User: The target is a retrotransposon gag domain-containing protein from Cannabis sativa, possibly just one domain of it, and the binder is an antibody Fv.

Target: MLGQIVGFTTAAEIWVSLERTYSAASFARSSDFRTALQNLKKDELSASAYLQKLKTLCNTLASVGEPISSQEHLTYLLNGLGPEYNAFVTPILARPVKPTIEEVYTPFFSAMKPV

Starting design: VH: DVQLVESGGGLVQPGGSLRLSCTVSGININNYIMTWVRQAPGKGLEYIGYIDNDGDTNYADSVKGRFTISKDTSKNTVYLQMNSLRAEDTAVYYCAREDPVTLAFDLWGQGTLVTVSS VL: DIQMTQSPSTLSASVGDRVTITCQSSQNLASENVLSWYQQKPGKAPKLLIYWASVLQSGVPSRFSGSGSGTEFTLTISSLQPDDFATYYCAGLDSSQRYTFGQGTKLEIK

Backbone model:
Amino acid sequence: MLGQIVGFTTAAEIWVSLERTYSAASFARSSDFRTALQNLKKDELSASAYLQKLKTLCNTLASVGEPISSQEHLTYLLNGLGPEYNAFVTPILARPVKPTIEEVYTPFFSAMKPV
Amino acid sequence: DVQLVESGGGLVQPGGSLRLSCTVSGININNYIMTWVRQAPGKGLEYIGYIDNDGDTNYADSVKGRFTISKDTSKNTVYLQMNSLRAEDTAVYYCAREDPVTLAFDLWGQGTLVTVSS
Amino acid sequence: DIQMTQSPSTLSASVGDRVTITCQSSQNLASENVLSWYQQKPGKAPKLLIYWASVLQSGVPSRFSGSGSGTEFTLTISSLQPDDFATYYCAGLDSSQRYTFGQGTKLEIK
């Protein structure tokens, strides 16, 4: 093999290898963040702290090219509130029109308290 | 800057029909449940029913079979078709928006008067 | 449809008084707490005061408060002001996903 042919093949091989490595790392990162979303609970957090943590995780997924839909975002938010909020969550989800994620992030929703 | 404006009220004979309109500006009616509520003169508020974003409706028992709610999304307008009108249907008719978080009526129109009289 | 019964039907009070209006439903409301309170003045559309039985709507004075769950709910005005003389309505969401209003309580100046 001539040095230029080998260098070109090596550069192409390196380029393909970097693309595969980057894509695999990005996929592993997005899987980790989705797991963190599923496990995020309000528990002892203030409403504002919970909403900010949730927003940060969703923004992080978007930054790695794996944004979640507004409906998925709302689902994670409501499911993480815990059973003490079921009196609020259940009737909202029973209505045919759900709130937008922007409506949930208003100061009003952060002031809701458990029953 | 959000406005709900009812129109189409007036005098109608018993057994007649009338269609009310609620023209909305400042919000898209397809993002909300839109509701009709009426108030007979000197009386309280009475829920009529709603239309959702998919065009599905739900009615109070007092008006089922006689009243129909519909909408025209291109005009951002909700309609109340009232058939087989009776004297007890005489009222001011309001449209209102249901807020999807508070589950309450936070926006109301000014109302339109329907009088059912011979 | 459920029945929503308000009491009293008419209430006379003076500026500065603490007043309480009750609303009773014939059946438990959705999640026992989807109840709202409205104020209406003559010739005007109703104005939302309280939702979820106890949560104050934005812009409503803090002298208004609500409580209750299930079938019994109250609206309290802690120190009545001249602007508070009006008719008050509750509205509850039932398991059939329909609202019913109470018949109203007229609050009059004594």

Where does the binder sit?

Reply: It covers a proline-rich target loop, R95 to P99, and the helices on either side. Heavy E98 forms a salt bridge with target R95, light Q97 hydrogen-bonds to that arginine, and heavy Y32 hydrogen-bonds to target E103. Nonpolar contacts center on target P91, P96 and F108. Numbering is sequential along each chain, not by an antibody scheme. Nothing here is measured; structures and outcomes alike come from a model.

User: Does light L93F weaken or strengthen the binder's grip?

Reply: It is predicted to weaken it greatly. Light L93, in CDR-L3, lies against target R95, and with phenylalanine the complex cannot be modelled reliably. A rigid ring may be too bulky beside the arginine.

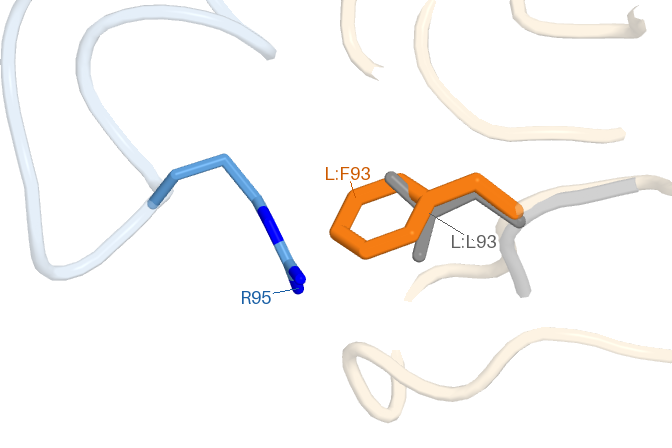
Light L93F overlaid on the earlier pose near target R95, with the old side chain gray, the new one orange and target residues blue. Dashes in these pictures mark polar contacts in a single prediction; the discussion ignores those that don't recur across predictions.

User: How's binding affected by light N33Y?

Reply: Very negatively, in the prediction. Light N33, in CDR-L1, only grazes target A87, F88 and V115, and the tyrosine mutant has no dependable placement. Such faint contacts explain little, though the ring may lack room.

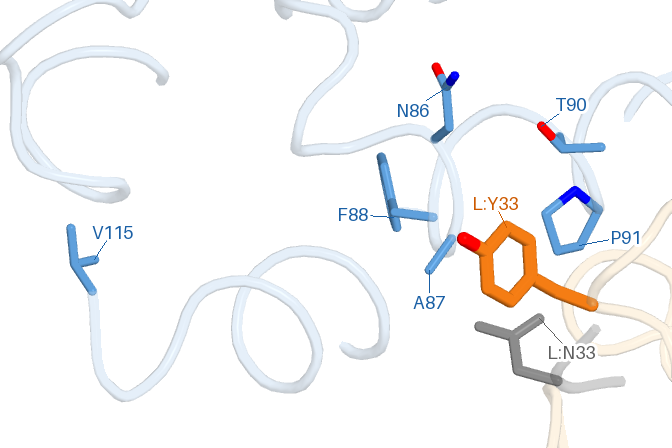
Light N33Y with target A87, F88, P91 and V115.

User: Does light Y51R weaken the interaction?

Reply: Yes, the predicted interaction is far weaker. Light Y51, a framework residue, rests against target F108, while the arginine mutant's position is uncertain. A charged side chain is plausibly a poor replacement in an aromatic pairing.

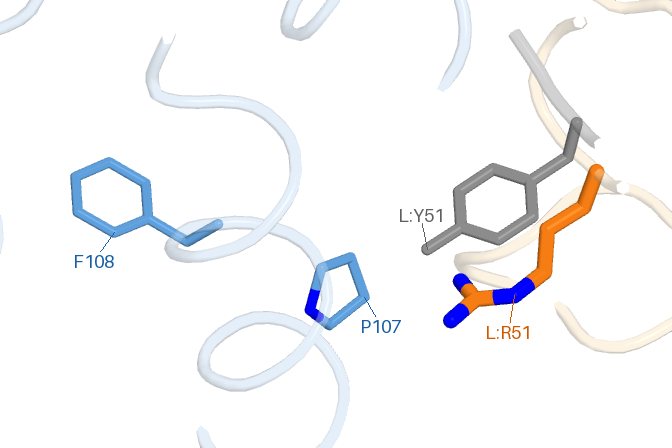
Light Y51R with target P107 and F108.

User: Do heavy Y32F, I33V and V101Y together loosen or tighten the grip?

Reply: They are expected to loosen it severely. Y32F removes the hydroxyl that bonds to target E103, I33V shortens a side chain touching R95, P96 and V97, and V101Y adds bulk beside P99 and F108. No trustworthy structure emerges, and the blame cannot be divided.

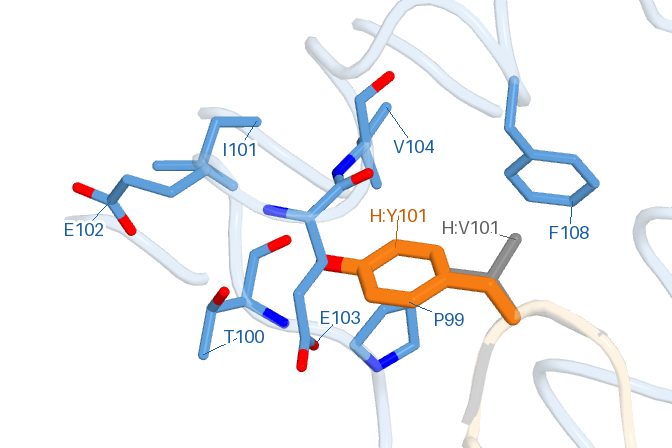
Heavy V101Y overlaid on the earlier pose near target P99, E103 and F108.

User: What happens to binding with light Y51V and Y99A?

Reply: Predicted binding falls sharply, and the binder's placement becomes unclear. The mutant loses the ring against target F108 and another that skims R95. Both mutants at light 51 fit a need for tyrosine in this design, but Y99A could contribute here.

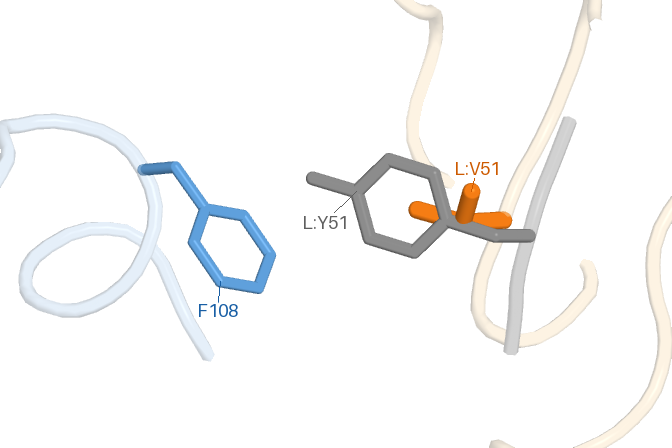
Light Y51V overlaid on the earlier pose near target F108.

User: Does heavy V101G weaken the interaction?

Reply: No, the predicted interaction tightens, and this mutant becomes the running best. Heavy V101, in CDR-H3, presses on target P99 and F108, whereas glycine just brushes I92, P99, E103 and P107. Heavy P100 gains target V97, heavy L103 loses I92, and light Y51 shifts from F108 to P107. Glycine's small size and backbone freedom may let the loop settle better.

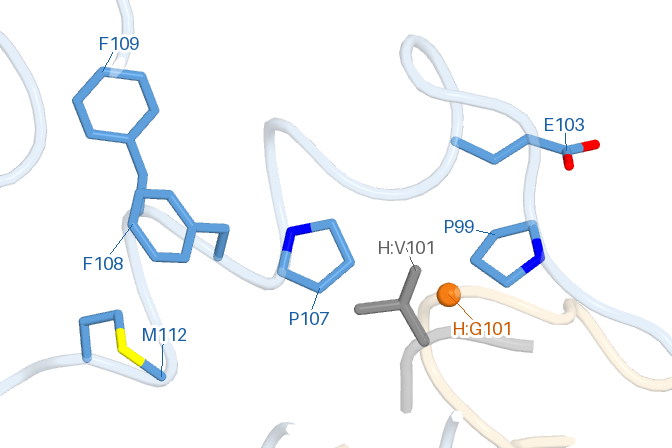
Heavy V101G with target P99, E103, P107 and F108.

User: Do heavy G101V and light Q97N weaken or strengthen the grip?

Reply: They weaken the computed grip greatly, leaving no reliable arrangement of the complex. Valine undoes the glycine gain, and asparagine shortens the side chain that hydrogen-bonds to target R95. The amide may no longer reach, but that effect is not isolated.

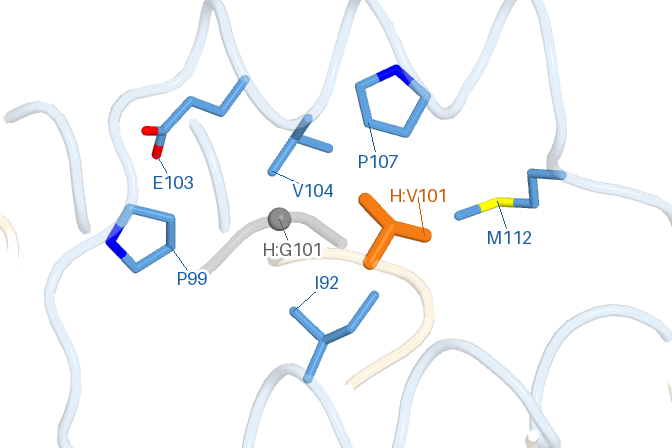
Heavy G101V with target I92, P99, E103 and P107.

User: How's binding affected by heavy E98Q with light L93K?

Reply: The predicted effect is strongly negative. Glutamine removes the charge behind the salt bridge to target R95, and lysine puts a positive charge where leucine touches that arginine. Either could be responsible, and the model cannot place the mutant with confidence.

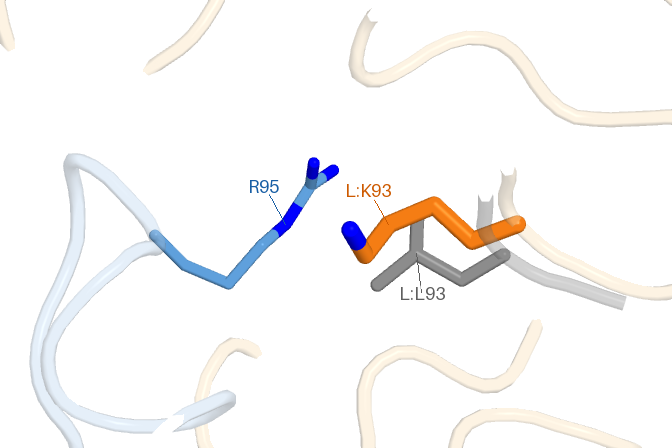
Light L93K overlaid on the earlier pose near target R95.

User: Does light A30L weaken the interaction?

Reply: No, the predicted interaction is essentially unaffected. Light A30, in CDR-L1, has no lasting contact with the target, while leucine reaches P91. That is a reasonable nonpolar match, but it brings no clear gain, so the running best keeps alanine.

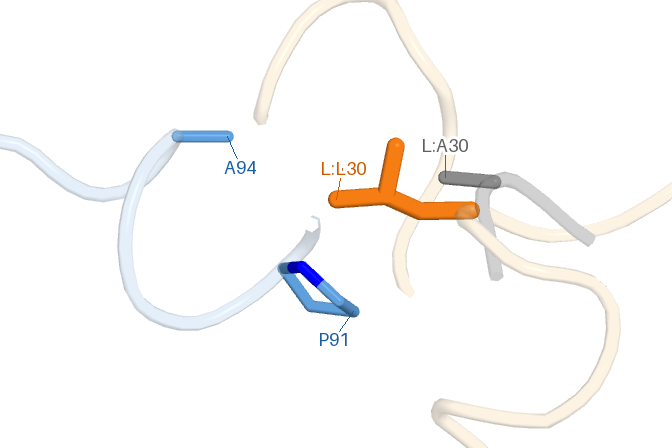
Light A30L with target P91 and A94.

User: Do heavy D99H and light V55I loosen or tighten the grip?

Reply: They are predicted to tighten it, and both enter the running best. Heavy D99 makes no consistent target contact, but histidine lies against target E103. Light 55, in CDR-L2, touches target S110 as either valine or isoleucine. Removing a negative charge near a glutamate could help, as could the larger nonpolar side chain; their shares are unknown.

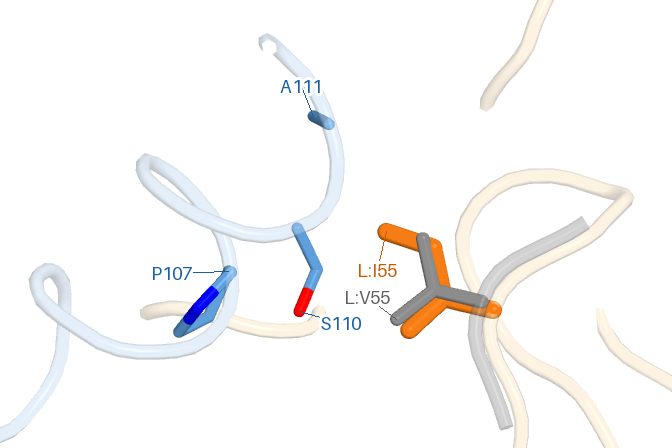
Light V55I with target P107, S110 and A111.

User: How does binding respond to heavy E98D, heavy T102M and light A30L?

Reply: Positively, according to the model, and all three carry forward. The shorter aspartate keeps the salt bridge to target R95. Heavy T102 skims P107, methionine finds no stable partner, and leucine again reaches P91.

Elsewhere, light E32 gains target A87, and light W52 and I55 gain P107. Heavy P100 loses E103, and light Q97 gives up a backbone hydrogen bond to R95. The light chain may seat better on the helices, but no single substitution can take the credit.

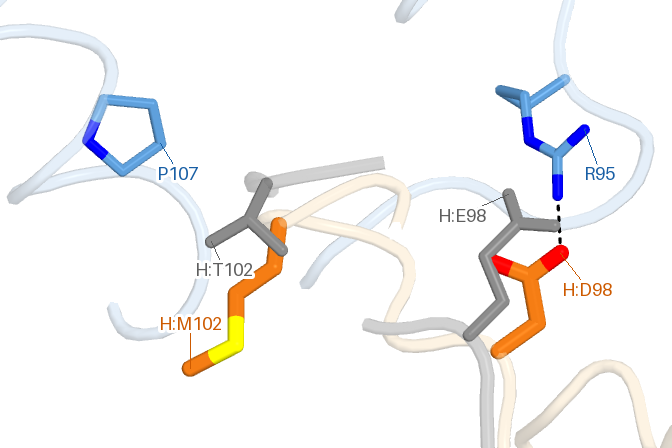
Heavy E98D and T102M with target R95 and P107.

User: Does heavy Y50R weaken the interaction?

Reply: Yes, the modelled interaction is much weaker. Heavy Y50, in CDR-H2, lies against target P96, which arginine scarcely reaches. Heavy P100 also loses target K98, light E32 loses A87, and light Q97 loses its close fit against R95. Aromatic rings pair well with proline, so this one probably helps hold the target loop in place.

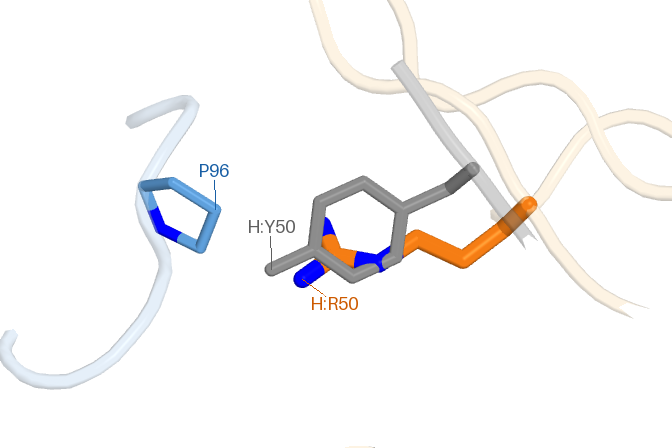
Heavy Y50R with target P96.

User: Does light Y99R weaken or strengthen the grip?

Reply: Neither, the predicted grip is essentially unchanged, and the running best stays. Light Y99 only grazes target R95. Arginine brings a like charge close to it, and light E32 loses target A87. The contacts do not explain why this costs so little.

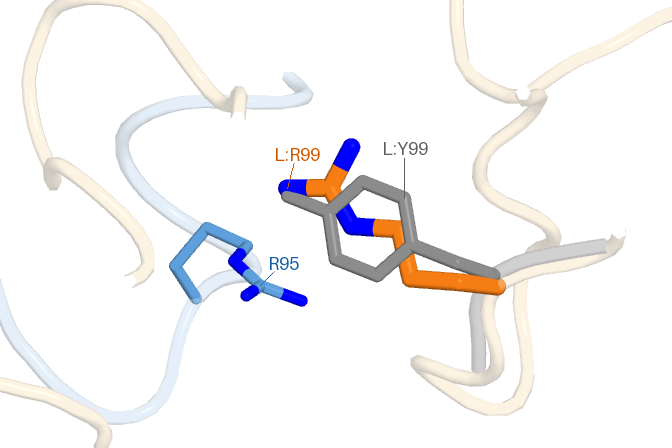
Light Y99R with target R95.

User: How's binding affected by heavy G101V with light L30A?

Reply: It is predicted to suffer greatly. Valine meets target F88, P99 and F108, in place of glycine's faint contacts, while alanine lets go of P91. Heavy Y32 and P100 gain nonpolar contact with target E103, but P100 loses V97 and K98, and light E32 loses A87. The earlier single substitutions make valine the likelier cause, perhaps by displacing CDR-H3, though this pair cannot settle it.

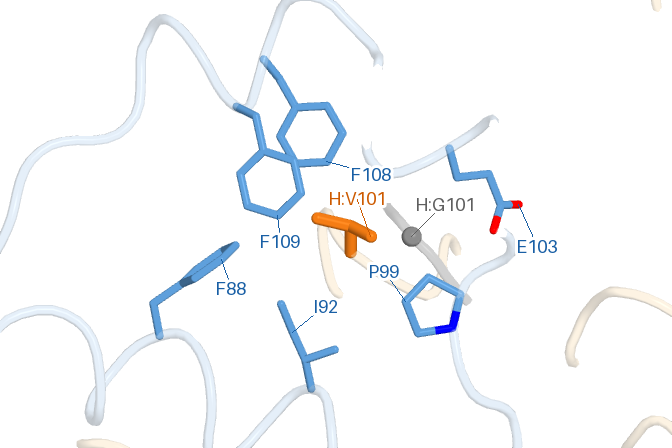
Heavy G101V with target F88, P99, E103 and F108.

User: Do heavy G101P and L103Y weaken the interaction?

Reply: Yes, severely in the prediction, with no dependable structure for the complex. Proline stiffens the backbone where glycine leaves it free, and tyrosine enlarges a leucine nestled against target P91 and R95. Either might disturb the fit of CDR-H3.

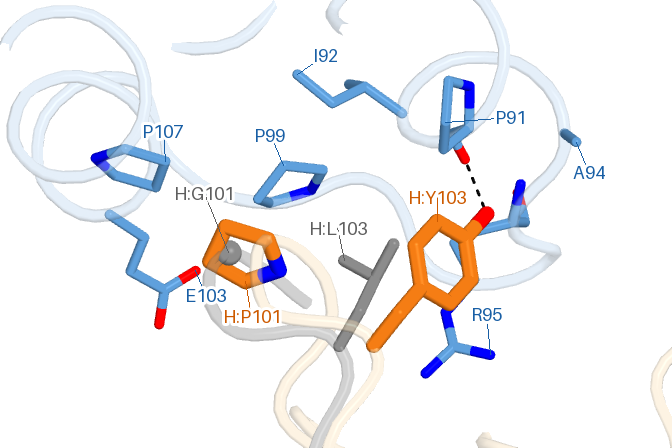
Heavy G101P and L103Y with target P91, R95, P99 and P107.

User: Do heavy H99R and P100V loosen or tighten the grip?

Reply: The expected grip is far looser. Heavy H99 touches target E103, and heavy P100 lies along V97, K98 and P99; the mutant's placement is unresolved. Arginine could in principle pair with the glutamate, but its length, or the loss of proline's loop-shaping ring, may outweigh that.

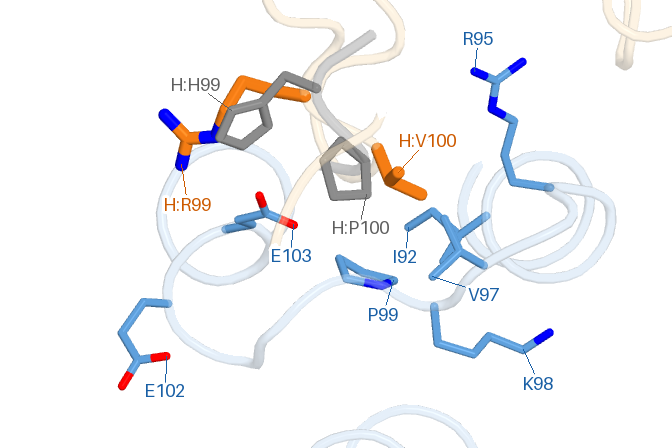
Heavy H99R and P100V with target V97, K98, P99 and E103.

User: What do light L93K and Q97R do to binding?

Reply: They greatly reduce predicted binding, and the model finds no convincing arrangement. Light L93 touches target R95, while light Q97 hydrogen-bonds to R95 and the backbone of A94 and rests against P96. Positive charges at both positions probably repel R95, though neither substitution is tested alone.

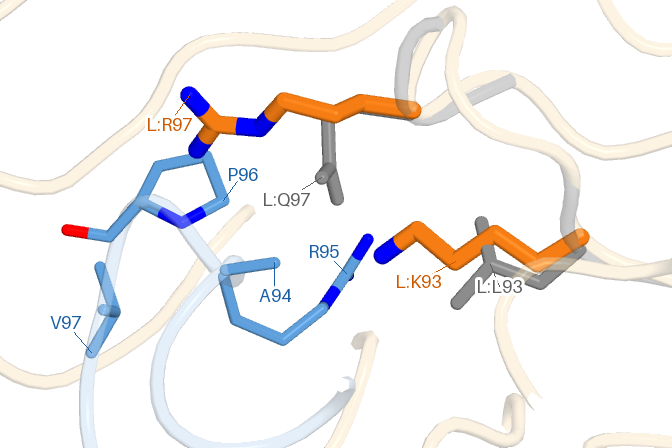
Light L93K and Q97R overlaid on the earlier pose near target A94, R95, P96 and V97.

User: Which design is best overall?

Reply: The one carrying heavy E98D, D99H, V101G and T102M with light A30L and V55I. Its predicted binding is far better than the starting design's, and its interface is modelled with confidence.

Final design: VH: DVQLVESGGGLVQPGGSLRLSCTVSGININNYIMTWVRQAPGKGLEYIGYIDNDGDTNYADSVKGRFTISKDTSKNTVYLQMNSLRAEDTAVYYCARDHPGMLAFDLWGQGTLVTVSS VL: DIQMTQSPSTLSASVGDRVTITCQSSQNLLSENVLSWYQQKPGKAPKLLIYWASILQSGVPSRFSGSGSGTEFTLTISSLQPDDFATYYCAGLDSSQRYTFGQGTKLEIK

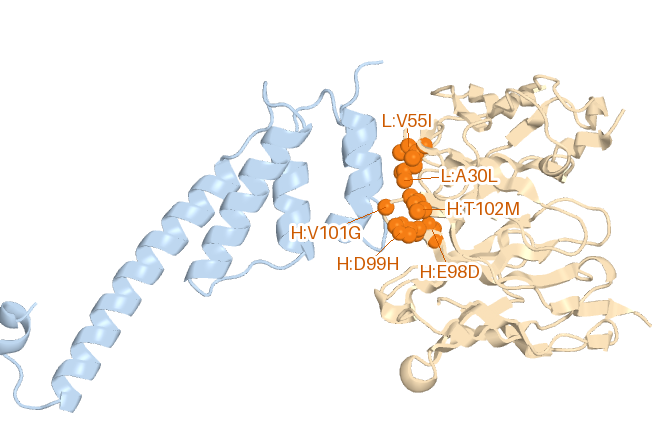
The whole final complex, with the target pale blue, the binder pale orange and side chains that differ from the start as orange spheres.

User: What does this target want from a binder?

Reply: Around target R95, the predictions favor an acid at heavy 98, leucines at heavy 103 and light 93, and a hydrogen-bonding glutamine at light 97. Along the rest of that loop, they favor an aromatic ring at heavy 50 against P96, and the best design keeps heavy I33 and P100 against V97. Glycine is preferred at heavy 101, even though valine touches the target more.

On the helices, the favored design meets target E103 with the polar rings of heavy Y32 and H99. It covers target P91 and P107 with nonpolar side chains, light L30, V34, W52 and I55, although leucine at light 30 makes no clear difference alone.

The predictions argue against large rings at light 33 and 93, and against arginine in place of heavy Y50 or light Y51. On the evidence of combined substitutions, it also seems best to avoid bulk or rigidity at heavy 101, loss of the acid at heavy 98, and positive charge at light 93 or 97, although light 99 tolerates it.